Biochemist: Which surface of the target, a bacterial endoribonuclease L-PSP, does this 81-residue minibinder cover?

Target: MEMVAHNPADGVYAATSDYVHAMEVRGAQRMLFVSGTMGLDPAGKPGAGLTEQLRLVWDNIRAILASAGMTVDHIVRQTSYLRDAAYAEENAAARVAALGGRAIPTTAIVVQTLESDWLIELEIVAVA

Starting binder: SGVEIFEAKRDPEGNVFAIVRFKGVDYLILFNERTGELFVWEIIVDEEGRVQAYVRVELSPEDWEEIRRAVEEEVDRQERQ

Here is the predicted structure of the unmutated complex.
Amino acid sequence: MEMVAHNPADGVYAATSDYVHAMEVRGAQRMLFVSGTMGLDPAGKPGAGLTEQLRLVWDNIRAILASAGMTVDHIVRQTSYLRDAAYAEENAAARVAALGGRAIPTTAIVVQTLESDWLIELEIVAVA
Amino acid sequence: SGVEIFEAKRDPEGNVFAIVRFKGVDYLILFNERTGELFVWEIIVDEEGRVQAYVRVELSPEDWEEIRRAVEEEVDRQERQ
């Protein structure tokens, strides 16, 4: 299996170093499509604030990946649904930390989540 | 010397990822050696060592130079191994 980043030098605006414009996957045997994941504890209660919800959501993602025999290194795309633009910096930091600096295609957008205390919701695709 | 490196690695695209302690403060760093683009976050931890926050900061040129030199030396050493 190969993962190939595509960041054209011209013809499109420049990506910042924390993501890439595209990732091509060649020869994957399995694809894991993960539902929107929230920063909820095991009882389904949201973390008390943005930082706790970011920790919980990445813990939840790791547990979901592990159920398929995968790790964060298998993630090839991640989308962040943020309730407030003010969350963008901490969301990016949490992603960079979780991925160990590995740049993948990402989207971050401001949305009205289904519950007002869901400050963030993350969606990933992983391959192996 | 004054930079404690918990993790440092370079990817094939020239991005350098590091987690360091410097002057008693923990930092998450993403630095692109080709473009010079730099992200630095202070890592705030609780008594149990769990991350409580990432706060975007700008380092003084002197502090960044010291951290950069230590991190780049470490990743260069890793590539020689």
């Amino acid at each position: 299996m190969e993962m190939v980043a595509h960041n054209p030098a011209d013809g499109v605006y420049a990506a910042t170093s924390d993501y890439v414009h595209a990732m091509e996957v060649r020869g994957a045997q399995r694809m894991l499509f993960v539902s929107g994941t929230m920063g909820l504890d095991p009882a389904g209660k949201p973390g008390a604030g943005l930082t706790e919800q970011l920790r919980l959501v990445w813990d939840n993602i790791r547990a979901i990946l592990a159920s398929a025999g995968m790790t964060v290194d298998h993630i090839v795309r991640q989308t962040s649904y943020l309730r407030d633009a003010a969350y963008a910096e901490e969301n990016a930091a949490a992603r960079v930390a979780a991925l160990g600096g590995r740049a993948i295609p990402t989207t971050a957008i401001v949305v009205q989540t289904l519950e007002s205390d869901w400050l963030i919701e993350l969606e990933i695709v992983a391959v192996a | 010397s004054g930079v404690e490196i918990f993790e440092a690695k370079r990817d094939p695209e020239g991005n350098v990822f590091a987690i360091v302690r410097f002057k008693g403060v923990d930092y998450l760093i993403l630095f692109n050696e080709r473009t010079g683009e730099l992200f630095v976050w202070e890592i705030i931890v609780d008594e149990e060592g769990r991350v409580q926050a990432y706060v975007r900061v700008e380092l003084s040129p002197e502090d960044w130079e010291e951290i950069r030199r230590a991190v780049e030396e470490e990743v260069d050493r890793q590539e020689r191994q």

Structural biologist: The binder's sheet lies across the target helix carrying Glu89, Ala93, Val96 and Ala97, reaching target Thr51 and the loops around Ser17 and Gly100. All structures and outcomes here are computed predictions, and real binding may differ.

Biochemist: The first step puts glutamine in place of Glu13 and serine in place of Ala53 in the binder. What happens?

Structural biologist: Glu13 has no steady contact, and Ala53 grazes target Thr51 and Glu90. The modelled interface improves, making this the incumbent, the best design so far and the base for further mutations. The contacts stay the same and don't explain why.

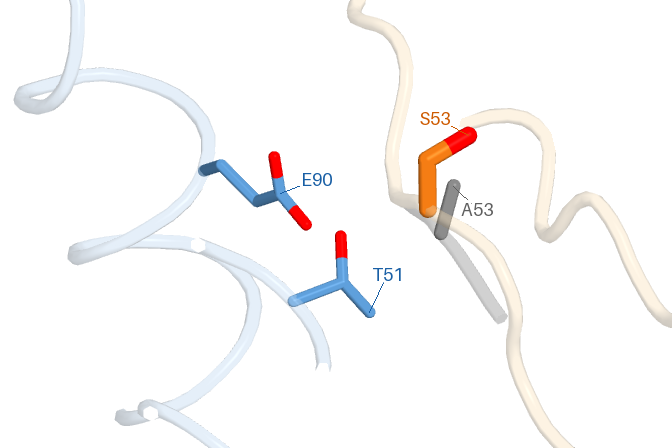
Serine in place of Ala53 near target Thr51 and Glu90, with the old side chain gray, the new one orange and target residues blue. These views use one predicted model apiece and draw its polar contacts as dashes; a bond that most other predictions lack is treated as absent in the text.

Biochemist: What about valine in place of Phe17, serine in place of Leu30 and lysine in place of Arg50?

Structural biologist: Phe17 covers target Val96, Ala97, Gly100 and Gly101; Leu30 meets target Asp18 and Val96; Arg50 sits near target Arg55. The modelled interface deteriorates sharply. No reliable placement emerges, possibly because two hydrophobic contacts shrink together.

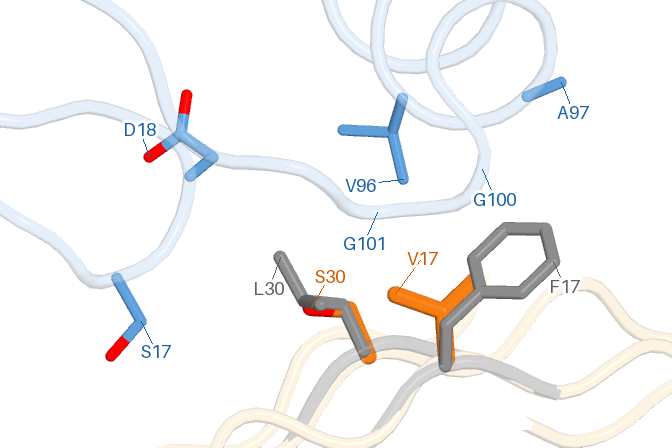
Valine in place of Phe17 and serine in place of Leu30, overlaid on the earlier pose near target Asp18, Val96 and Gly100.

Biochemist: And tryptophan in place of Phe17?

Structural biologist: Phenylalanine spans that target helix and glycine loop, and without it the modelled interface deteriorates greatly. Tryptophan keeps only the glycines, suggesting a poorer fit, and binder Asn32 loses its hydrogen bond to target Ser17.

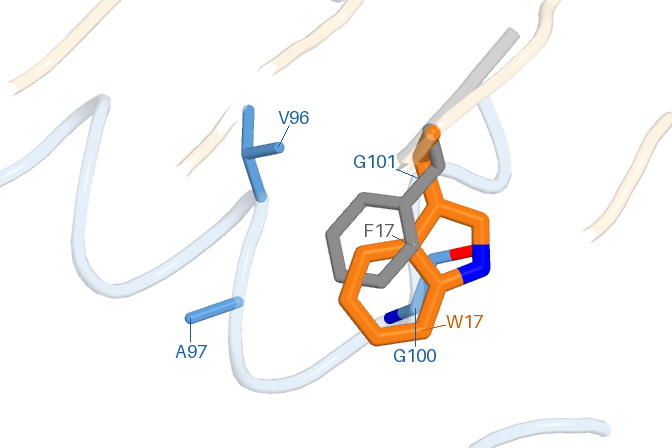
Tryptophan in place of Phe17, with target Val96, Ala97, Gly100 and Gly101.

Biochemist: Aspartate in place of Val51?

Structural biologist: Valine only brushes target Thr51. The modelled interface improves, giving a new incumbent. Aspartate rests against target Glu52 and Arg55, and its salt bridge to the arginine probably outweighs repulsion from the glutamate. Binder Ser53 settles against target Thr51, while binder Gln52 loses its backbone hydrogen bond there.

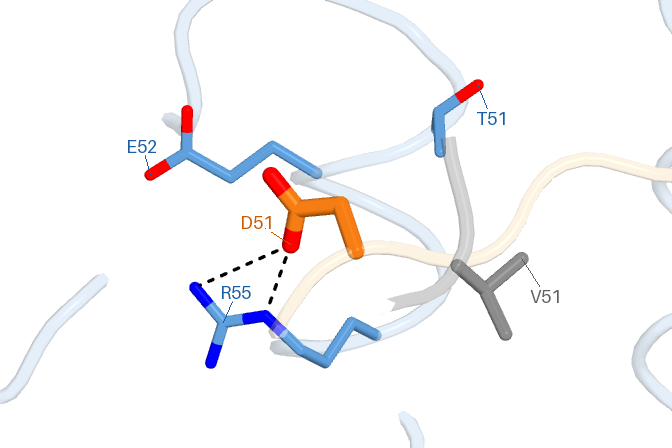
Aspartate in place of Val51, with target Thr51, Glu52 and Arg55.

Biochemist: Next, methionine in place of Phe39, valine in place of Gln52 and asparagine in place of Val55?

Structural biologist: Phe39 skims the target's Ser17 loop, Gln52 grazes target Thr51 and Glu90, and Val55 has no lasting contact. The modelled interface deteriorates. Methionine meets target Asp18 and binder Asn32 loses its hydrogen bond, but no single mutation can be blamed.

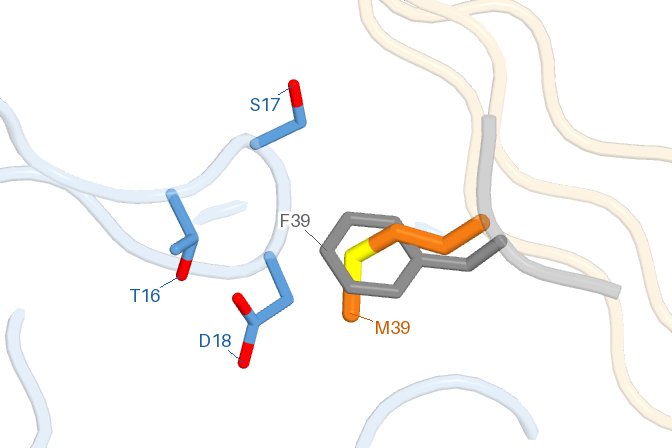
Methionine in place of Phe39, with target Thr16, Ser17 and Asp18.

Biochemist: Threonine in place of Gly49?

Structural biologist: This loop glycine has no steady target contact. With threonine, the modelled interface deteriorates. It gains no partner, binder Arg50 leaves target Arg55, and binder Asn32's hydrogen bond disappears. Perhaps the loop needs glycine's flexibility.

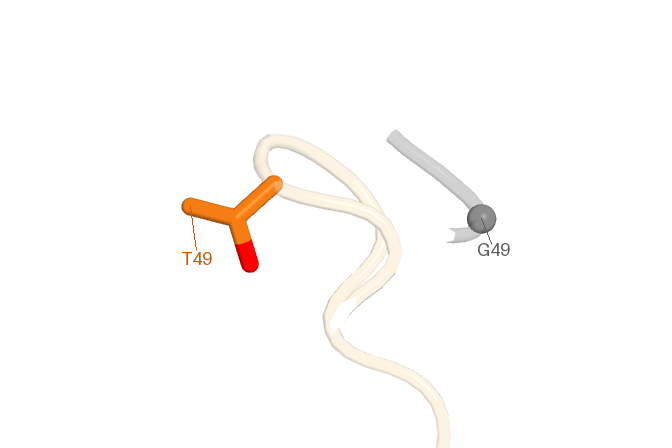
Threonine in place of Gly49, with the old binder overlaid on the new pose and no target residue nearby.

Biochemist: What of tryptophan in place of Phe17 together with aspartate in place of Glu79?

Structural biologist: Phe17 bridges the target's helix and glycine loop, while Glu79 holds nothing on the target. The modelled interface deteriorates. Tryptophan again gives up target Val96 and Ala97, the likely cost.

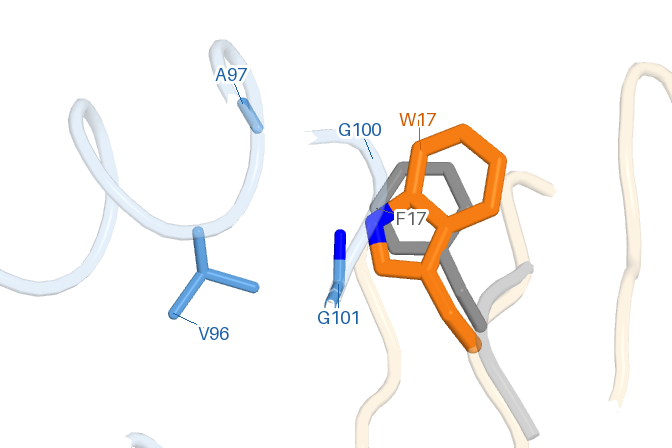
Tryptophan in place of Phe17, beside target Val96, Ala97, Gly100 and Gly101.

Biochemist: Asparagine in place of Glu37?

Structural biologist: Glutamate lies against target Thr16 and hydrogen-bonds to both backbone and side chain of target Ser17. Here the modelled interface deteriorates. Asparagine keeps those contacts, but binder Asn15 and Asn32 lose their bonds to that serine, so the shorter, neutral group may unsettle the network.

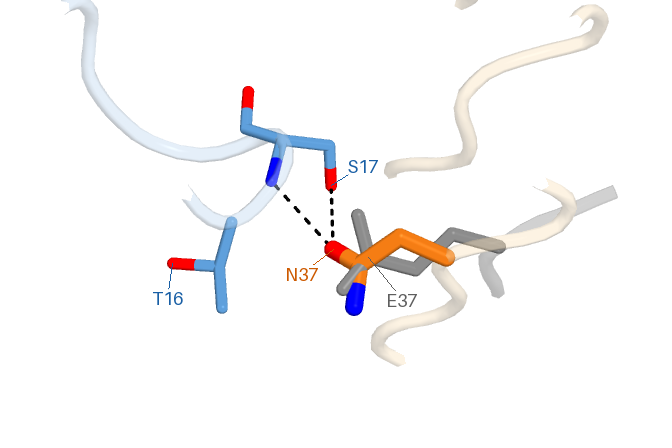
Asparagine in place of Glu37, with target Thr16 and Ser17.

Biochemist: Leucine in place of Phe17?

Structural biologist: The ring covers target Val96, Ala97 and both glycines, and the modelled interface deteriorates on replacing it. Leucine holds only the glycines, and binder Tyr54 also loses target Ala97. Hydrophobicity without phenylalanine's shape seems insufficient.

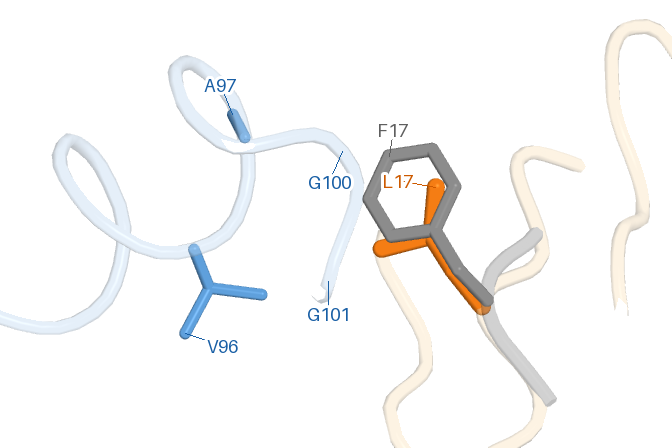
Leucine in place of Phe17, with target Val96, Ala97, Gly100 and Gly101.

Biochemist: Phenylalanine in place of Glu37?

Structural biologist: Glutamate hydrogen-bonds to target Ser17. In this step the modelled interface deteriorates severely. The ring still touches target Thr16 but cannot make those bonds, which probably explains the loss.

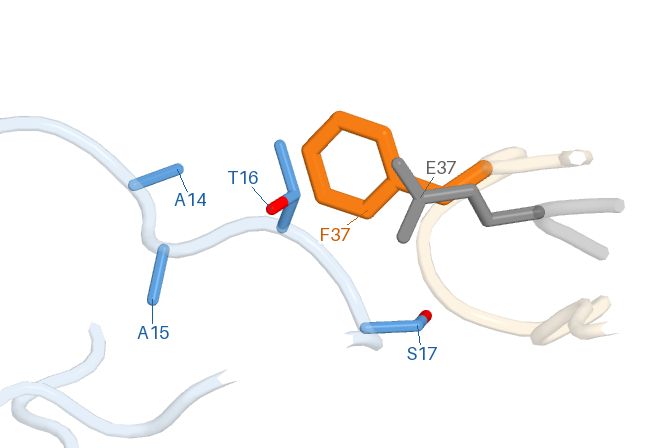
Phenylalanine in place of Glu37, with target Ala14 through Ser17.

Biochemist: Arginine in place of Phe39?

Structural biologist: Phenylalanine lightly touches target Thr16, Ser17 and Asp18. The modelled interface deteriorates. Arginine forms a salt bridge with target Asp18, but binder Asn15 and Asn32 lose hydrogen bonds to target Ser17, and binder Leu30 leaves target Val96. The bridge apparently costs more than it brings.

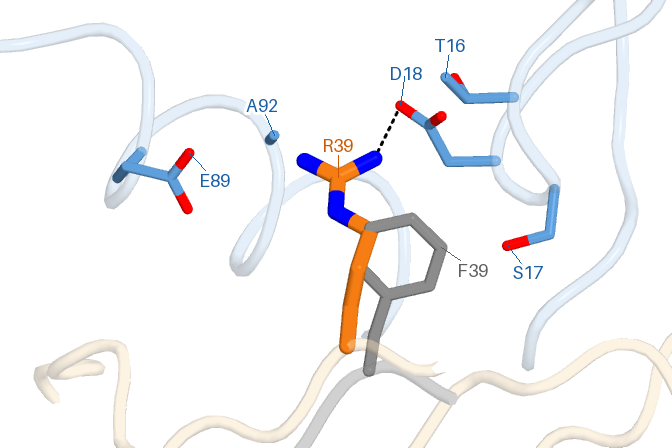
Arginine in place of Phe39, with target Ser17, Asp18 and Glu89.

Biochemist: How does phenylalanine in place of Trp41 fare?

Structural biologist: Tryptophan rests on target Glu89, Ala93 and Val96, hydrogen-bonding to the glutamate. The modelled interface deteriorates markedly. Phenylalanine retains only target Ala93, and the network around target Ser17 thins. Both the indole's breadth and its NH donor probably matter.

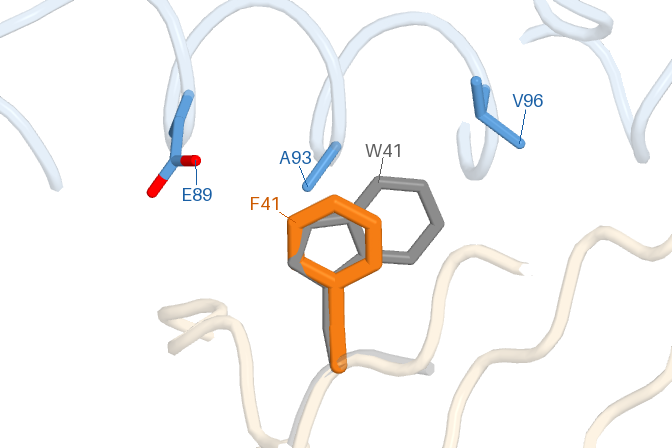
Phenylalanine in place of Trp41, with target Glu89, Ala93 and Val96.

Biochemist: Valine in place of Asp11, aspartate in place of Arg50 and leucine in place of Gln52?

Structural biologist: Asp11 brushes target Gly101, Arg50 presses against the like-charged target Arg55, and Gln52 grazes target Thr51 and Glu90. The modelled interface improves, and all three enter the incumbent. Valine sits against target Gly101, aspartate makes a backbone hydrogen bond with target Arg55, and leucine remains peripheral. Better packing and relieved repulsion may both contribute. Binder Asn32 loses its hydrogen bond here too, so that bond seems dispensable.

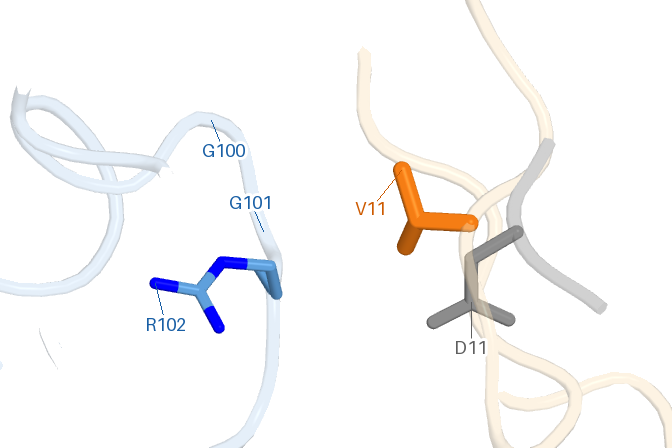
Valine in place of Asp11, with target Gly100, Gly101 and Arg102.

Biochemist: Alanine in place of Glu37, methionine in place of Phe39 and alanine in place of Ser53?

Structural biologist: Glu37 bonds to target Ser17, Phe39 skims that loop, and Ser53 meets target Thr51. The modelled interface deteriorates steeply. Methionine reaches target Asp18, but both alanines make only glancing contact, and binder Asp51 loses its salt bridge. The missing glutamate is a plausible cause, though not isolated here.

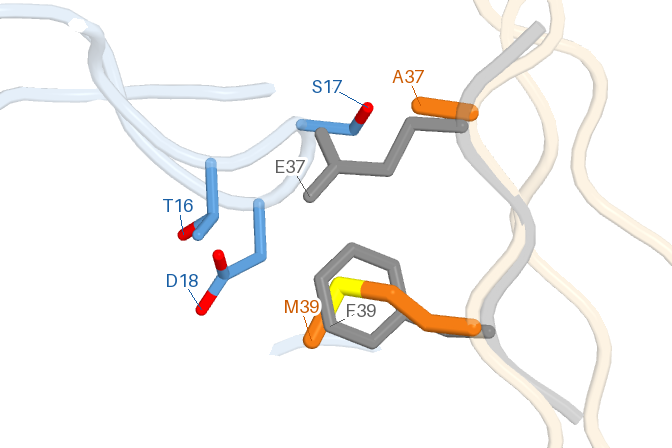
Methionine in place of Phe39 and alanine in place of Glu37, with target Thr16, Ser17 and Asp18.

Biochemist: Tyrosine in place of Val11, with threonine in place of both Phe39 and Leu52?

Structural biologist: Val11 lies against target Gly101, and the other two hardly reach the target. Overall, the modelled interface deteriorates. Tyrosine hydrogen-bonds to the backbone of target Gly100 and Arg102, but binder Lys9 and Leu30 lose their glycine contacts, and binder Thr39 has no steady partner. Those losses may outweigh the new bonds.

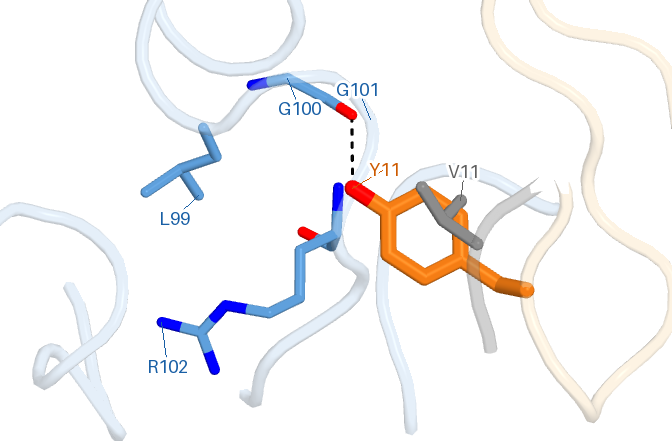
Tyrosine in place of Val11, with target Leu99 through Arg102.

Biochemist: Lysine in place of Val45 and glutamate in place of Asp63?

Structural biologist: Neither old residue steadily touches the target. The modelled interface is essentially unchanged, so the incumbent stays. The replacements find no partners either.

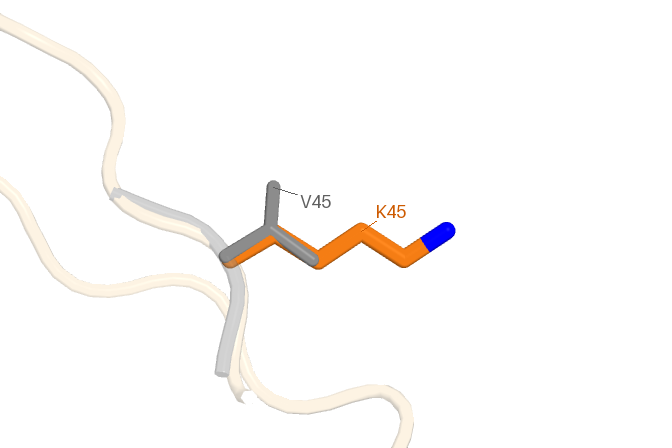
Lysine in place of Val45, with no target residue close enough to draw.

Biochemist: Tyrosine in place of both Glu37 and Ser53?

Structural biologist: Glu37 holds target Thr16 and Ser17, and Ser53 touches target Thr51. The modelled interface deteriorates heavily. Binder Tyr37 keeps only target Thr16, binder Tyr53 adds target Glu90, and binder Trp41 loses its hydrogen bond. Losing the bonds to target Ser17 probably hurts again, although either mutation could contribute.

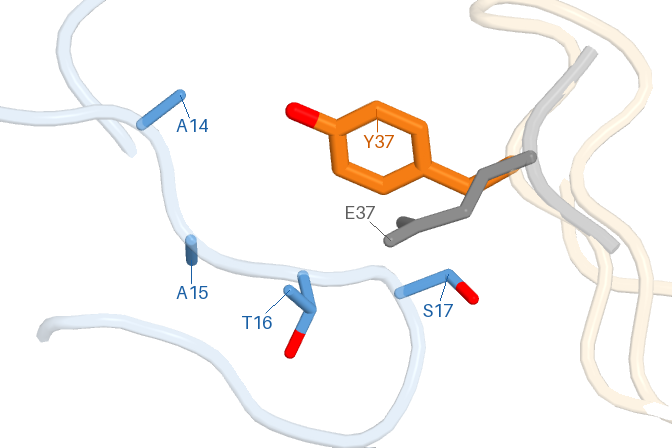
Tyrosine in place of Glu37, with target Ala14 through Ser17.

Biochemist: Which design comes out best?

Structural biologist: The incumbent carrying Val11, Gln13, Asp50, Asp51, Leu52 and Ser53. Its modelled interface improves greatly on the start and is confidently predicted.

Final binder: SGVEIFEAKRVPQGNVFAIVRFKGVDYLILFNERTGELFVWEIIVDEEGDDLSYVRVELSPEDWEEIRRAVEEEVDRQERQ

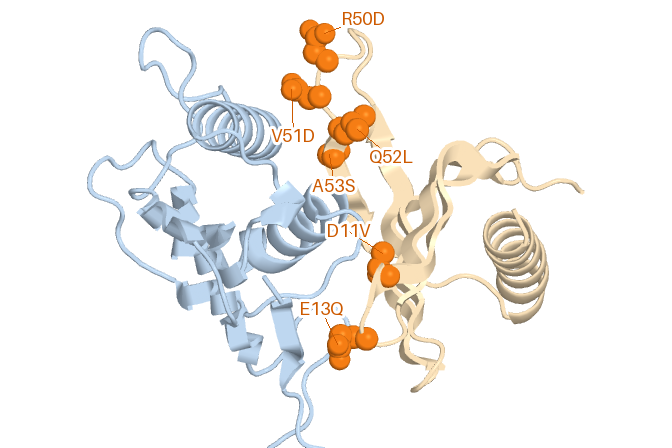
The final complex, with the target pale blue, the binder pale orange and side chains that differ from the start as orange spheres.

Biochemist: So what does this target want from a binder?

Structural biologist: The predictions favor closely fitted aromatics over the target helix: binder Phe17 reaching from target Val96 to the glycine loop, and binder Trp41 bonding to target Glu89. Binder Leu28, Leu30, Tyr54 and Arg56 complete that patch, though none is tested alone. They also favor glutamate at binder position 37 for target Ser17, and aspartate at binder position 51 for target Arg55. Binder Val11 and Asp50 look useful, but only as part of a group.

They disfavor resizing those two aromatics, replacing binder Glu37 or Gly49, and adding a salt bridge or hydrogen bond at the expense of neighboring contacts.